Q: What surface of FlgN, a flagella synthesis protein of Enterobacteriaceae, does this minibinder cover?

Target: MTRLSEILDQMTAVLNDLKTVMDAEQQQLSVGQINGSQLQRITEEKSSLLATLDYLEQQRRLEQKRAAQRKR

Starting binder: MSEAEEQFEEDEKIFAEEYPDEKELLKVIRESRKEASPPVASSLFLAAAAIANQDLSSEEKEKSFREYFEILKKAE

A: A helical face where the target's Leu8, Met11, Leu15 and Met22 form a hydrophobic strip, bordered by charged residues such as Glu57 and Arg60. All structures and binding effects here come from computation, not measurement.

Q: Each mutant edits the baseline, the best binder so far. True or false: E10S, A47Y and E67Y change predicted binding very little.

A: True. Binder Tyr47 gains packing on target Met11, and Tyr67 on target Lys19, but binder Ala75 loses target Leu50, perhaps offsetting this. Position 10 has no steady contact either way. The baseline stays.

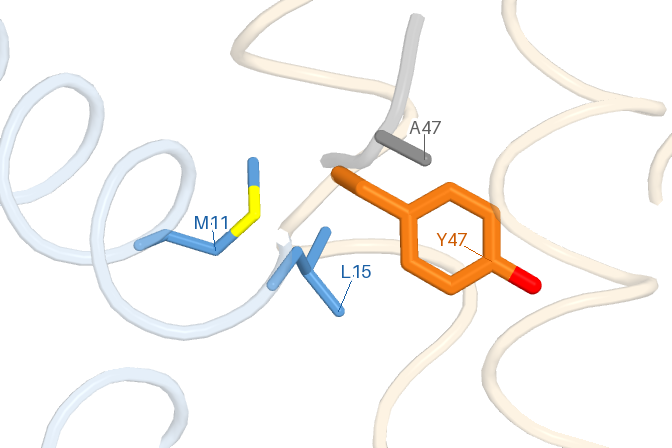
A47Y beside target Met11 and Leu15, with the old side chain gray, the new one orange and target residues blue. Here and below, any dashes link polar atoms that lie close in one sampled model; the text follows the consensus of the predictions, so the two can differ.

Q: Is it true that K13E, N53E and K74R would leave predicted binding unaffected?

A: No, it would rise, and this becomes the baseline. In binder helix 4, Arg74 keeps lysine's packing on target Met22 and adds a salt bridge to Asp23, plausibly through its longer reach. Binder Glu53 also settles against target Leu8, while position 13 stays uninvolved.

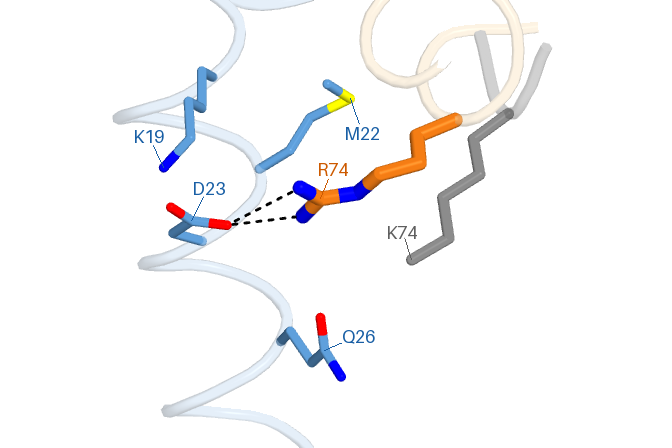
K74R with target Lys19, Met22, Asp23 and Gln26.

Q: Statement: Q7L, Y19A and K61G would impair predicted recognition of the target. True?

A: True, severely, with no reliable pose. Binder Gln7 rests on target Arg61 in the baseline, while the binder's Tyr19 only grazes the target and its Lys61 makes no steady contact. Glycine might destabilize helix 4, but the cause is unresolved.

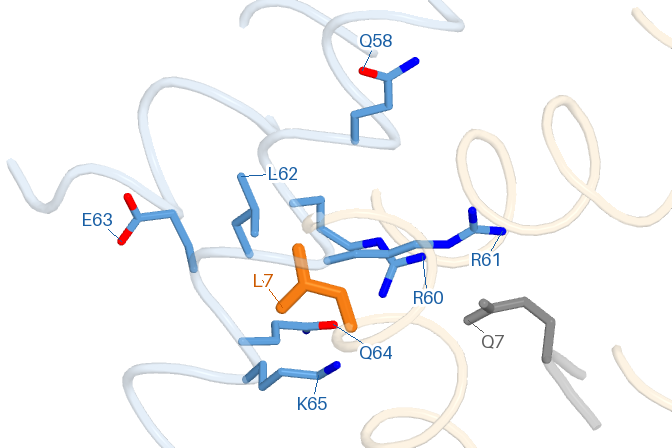
Q7L overlaid on the baseline's pose, near target Arg60, Arg61 and Gln64.

Q: True or false: D11Q, F45W and R74I barely change computed binding.

A: False; it deteriorates sharply, leaving no dependable pose. The edits remove the charges pairing binder Asp11 with target Arg60 and Arg61, and binder Arg74 with target Asp23. Those losses seem likelier causes than enlarging the binder's peripheral Phe45.

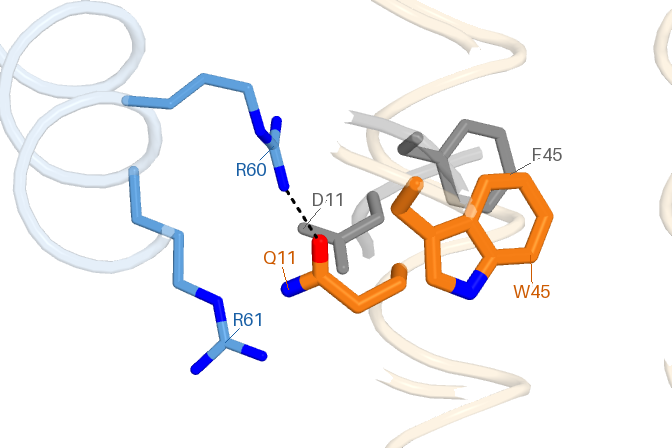
D11Q and F45W with target Arg60 and Arg61.

Q: Would Q7R, E9A and S42K leave predicted binding unaffected?

A: No, it would rise greatly, and all three carry forward. In binder helix 1, Arg7 still packs on target Arg61, despite their like charges, and adds a salt bridge to Glu57. Binder Glu10 now pairs with target Arg61, and binder Tyr68 reaches target Met11. The binder's Ala9 and Lys42 contribute little contact, so the new charge network probably matters most.

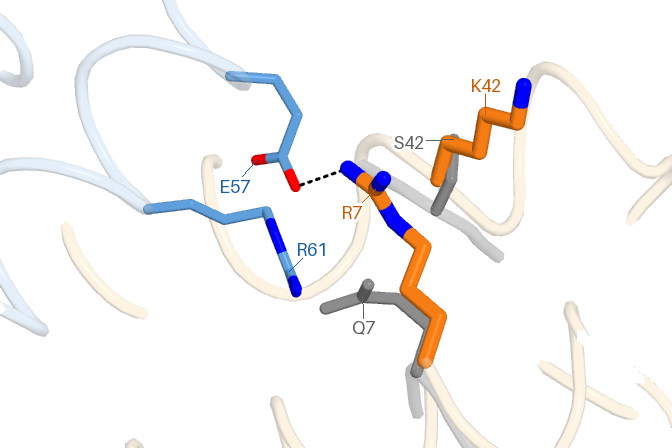
Q7R and S42K with target Glu57 and Arg61.

Q: Statement: I14V and R74K would impair modelled recognition. True?

A: True, greatly. Binder Lys74 keeps packing on target Met22 but loses arginine's salt bridge to Asp23 and hydrogen bonds to Gln26 and the Met22 backbone. Binder Val14 still meets target Gln64, while binder Tyr68 leaves target Met11. Arginine's branched tip seems to offer bonds that charge alone cannot.

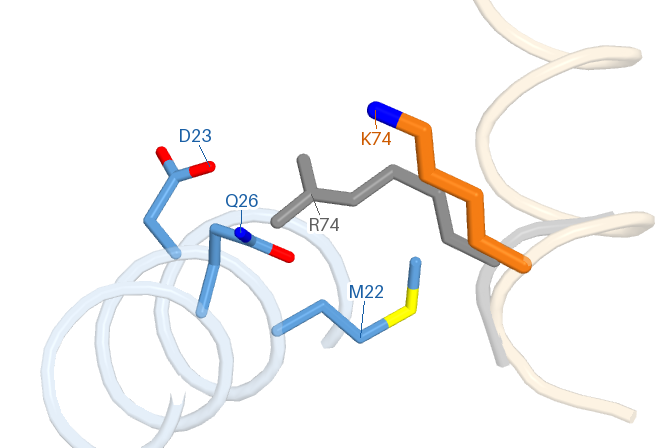
R74K with target Met22, Asp23 and Gln26.

Q: True or false: I14F, E17D and F45L change predicted binding very little.

A: False; it deteriorates badly. Binder Phe14 still packs on target Gln64, while Asp17 and Leu45 lose only glancing contacts. Despite new hydrogen bonds elsewhere, binder Arg7 and Glu10 lose salt bridges to target Glu57 and Lys65, respectively. The bulky ring may displace helix 1.

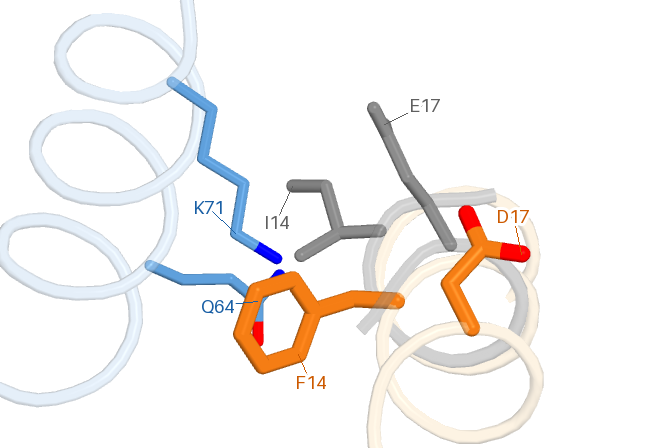
I14F and E17D with target Gln64 and Lys71.

Q: Is it true that R7L and K42S would leave computed binding unaffected?

A: No, it would drop steeply. Binder Leu7 cannot pair with target Glu57 and only brushes Arg61, which also loses its bridge to binder Glu10. Position 42 is marginal either way, pointing to the lost arginine as the likelier cause.

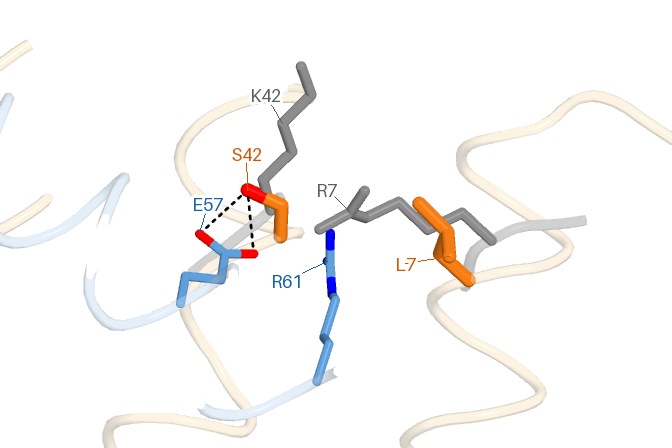
R7L and K42S with target Glu57 and Arg61.

Q: Statement: S43L and A50E would impair predicted recognition. True?

A: Not true; it would improve, giving a new baseline. In binder helix 3, Leu43 packs on target Leu53, where serine had no steady contact. Binder Glu50 extends alanine's contact with target Leu8 to Met11, presumably through its carbon stem. Extra hydrophobic coverage may explain the gain, though neither edit appears alone.

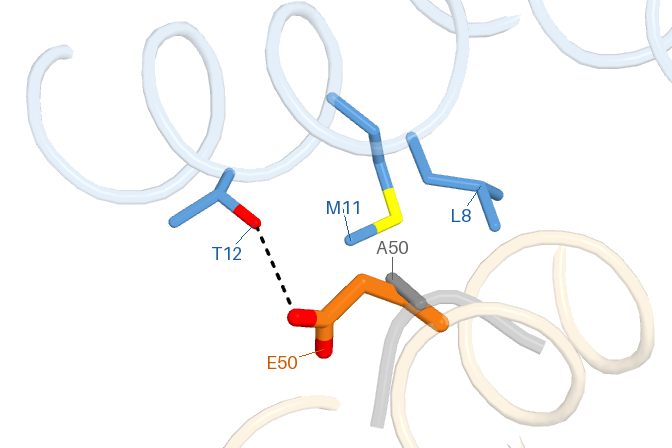
A50E with target Leu8, Met11 and Thr12.

Q: True or false: A47M, A49H and L72I barely change modelled binding.

A: False; it deteriorates. All three add target contacts: Met47 with Met11, His49 with Leu8, Arg60 and Gln64, and Ile72 with Leu53. However, the binder's Ile14, Glu18 and Tyr19 lose their respective holds on target Lys65, Lys71 and Gln64. Bulk replacing the alanines may push that end away.

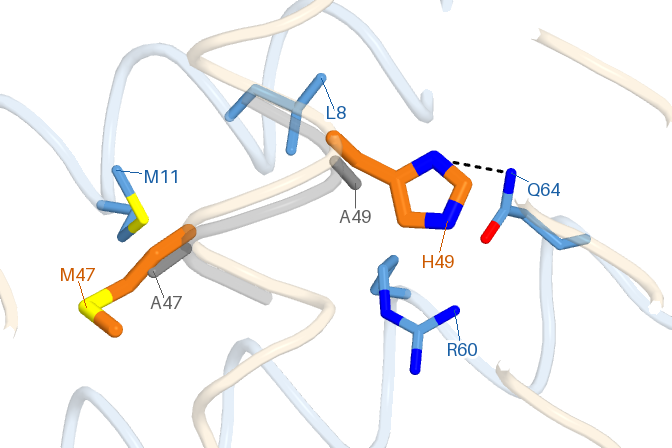
A49H and A47M with target Leu8, Met11, Arg60 and Gln64.

Q: Would R7Q, F45M and Y68I leave predicted binding unaffected?

A: No, it would drop. Binder Gln7 loses the bridge to target Glu57, and binder Glu10 loses target Arg61 and Lys65. The smaller binder Ile68 keeps target Leu15 but misses Met11, while position 45 remains peripheral. Gains such as binder Lys42 pairing with target Asp54 apparently cannot compensate.

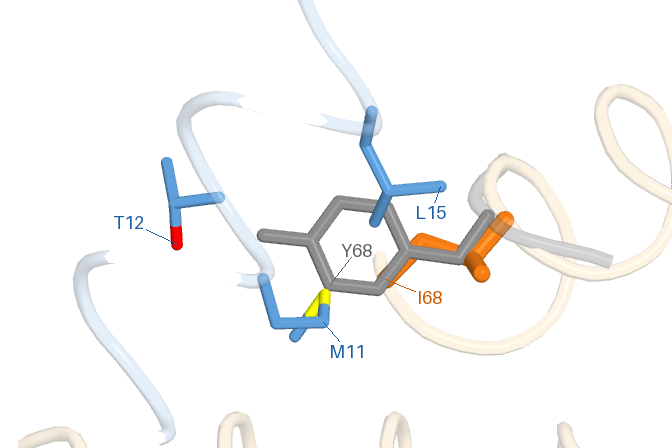
Y68I with target Met11, Thr12 and Leu15.

Q: Statement: D11T, Y19R and F45Q would impair computed recognition. True?

A: True, substantially. Neutral binder Thr11 forfeits aspartate's bridges to target Arg60 and Arg61. In the binder's loop, Arg19 loses tyrosine's hydrogen bond to target Gln64, while Gln45 stays marginal. Helix 1 seems to loosen, as binder Glu18 also releases target Lys71.

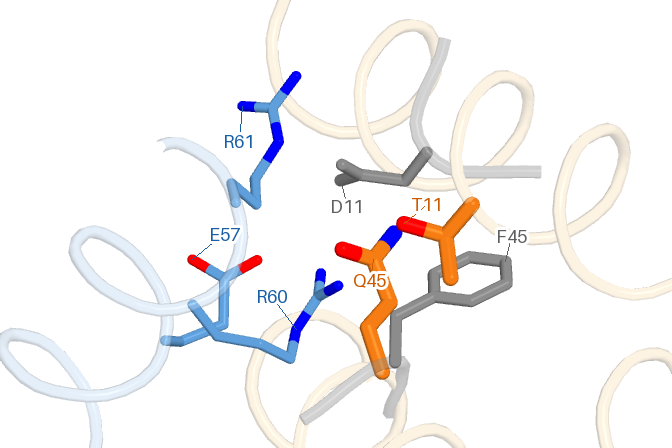
D11T and F45Q with target Glu57, Arg60 and Arg61.

Q: True or false: K42R, L46F and A49I change predicted binding very little.

A: False; it deteriorates drastically, with no trustworthy pose. In the baseline, binder Leu46 nestles among target Met11, Leu53, Leu56, Glu57 and Arg60, whereas binder Lys42 and Ala49 only skim the surface. Larger side chains may overcrowd this spot.

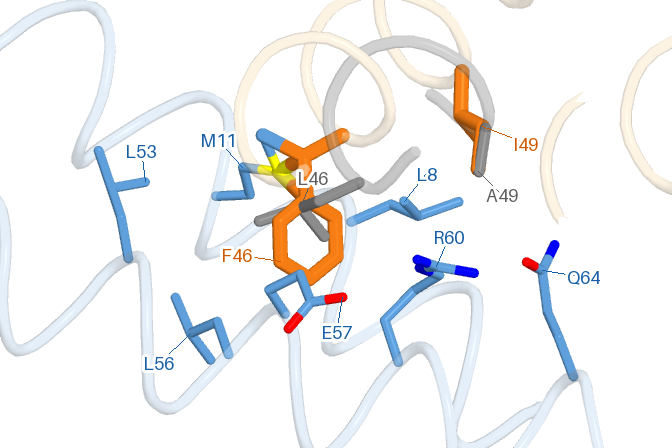
L46F and A49I with target residues including Leu8, Met11, Leu53 and Arg60.

Q: Is it true that E10Q, D11F and E17K would leave modelled binding unaffected?

A: No, it would plunge, and the pose becomes uncertain. Binder Glu10 and Asp11 together bridge target Arg60, Arg61 and Lys65 in the baseline, while binder Glu17 only brushes target Ala68. Removing three acids and adding a lysine probably spoils the match to this basic patch.

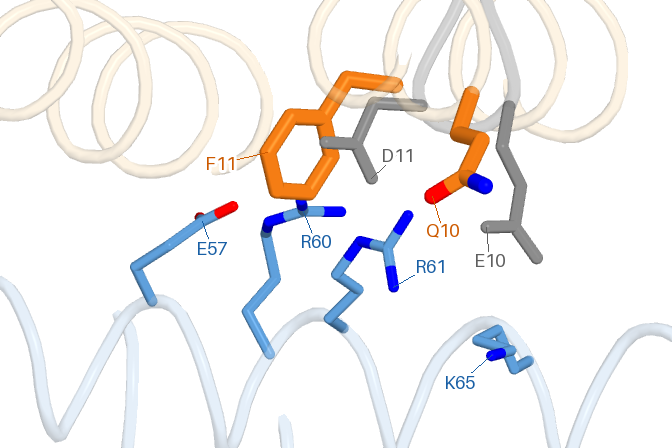
D11F and E10Q overlaid on the baseline's pose, with target Glu57, Arg60, Arg61 and Lys65.

Q: Statement: E10K, L46S and L72V would impair predicted recognition. True?

A: True, severely; no credible pose emerges. Binder Lys10 would put positive charge where glutamate pairs with target Arg61 and Lys65. Binder Ser46 would underfill leucine's pocket, and Val72 shortens a side chain resting on target Leu15. Any of these could contribute.

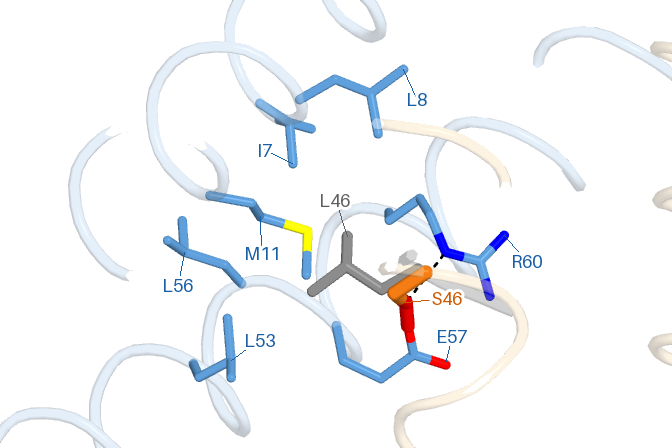
L46S with target residues including Met11, Leu53, Leu56 and Arg60.

Q: True or false: L46F and A75W barely change computed binding.

A: False; it deteriorates greatly, without a reliable pose. Binder Ala75 lies against target Leu18, Met22 and Leu50 in the baseline, likely leaving little room for tryptophan. Phenylalanine may likewise overfill the pocket around binder Leu46.

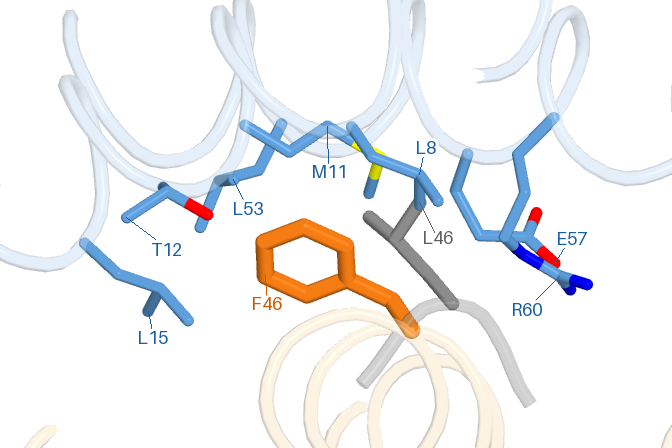
L46F with target residues including Met11, Leu53, Glu57 and Arg60.

Q: Which design comes out best?

A: The one carrying K13E, N53E, K74R, Q7R, E9A, S42K, S43L and A50E. It is predicted to bind far better than the start, with a confidently modelled interface.

Final binder: MSEAEERFAEDEEIFAEEYPDEKELLKVIRESRKEASPPVAKLLFLAAAEIAEQDLSSEEKEKSFREYFEILKRAE

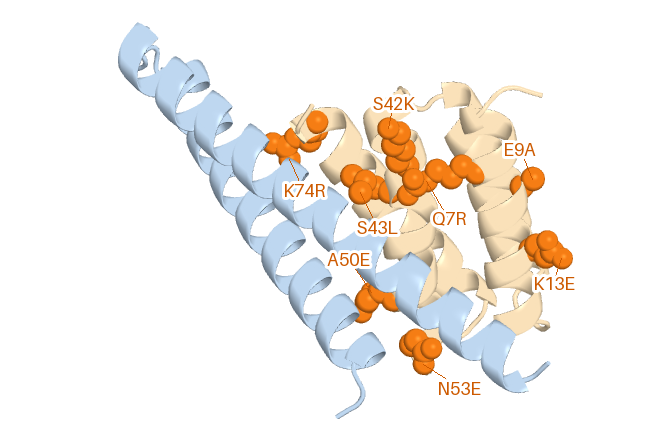
The final complex, with the target pale blue, the binder pale orange and side chains differing from the start as orange spheres.

Q: What does this target want from a binder?

A: The predictions favor closely fitted packing flanked by matched charges, though grouped edits leave individual contributions uncertain. On binder helix 1, they favor Arg7 facing target Glu57, and acids at 10, 11 and 18 facing the target's Arg60, Arg61, Lys65 and Lys71. Binder Ile14 and Tyr19 hold target Gln64.

On binder helix 3, they favor leucines at 43 and 46 around target Leu53, with Glu50 reaching target Leu8 and Met11. On helix 4, Tyr68 and Leu72 cover target Leu15, Ile71 rests on target Lys19, small Ala75 fits against target Met22, and Arg74 pairs with target Asp23.

They argue against neutralizing Asp11, making position 10 positive, replacing either arginine, resizing Ile14 or Leu46, and adding bulk at 49 or 75.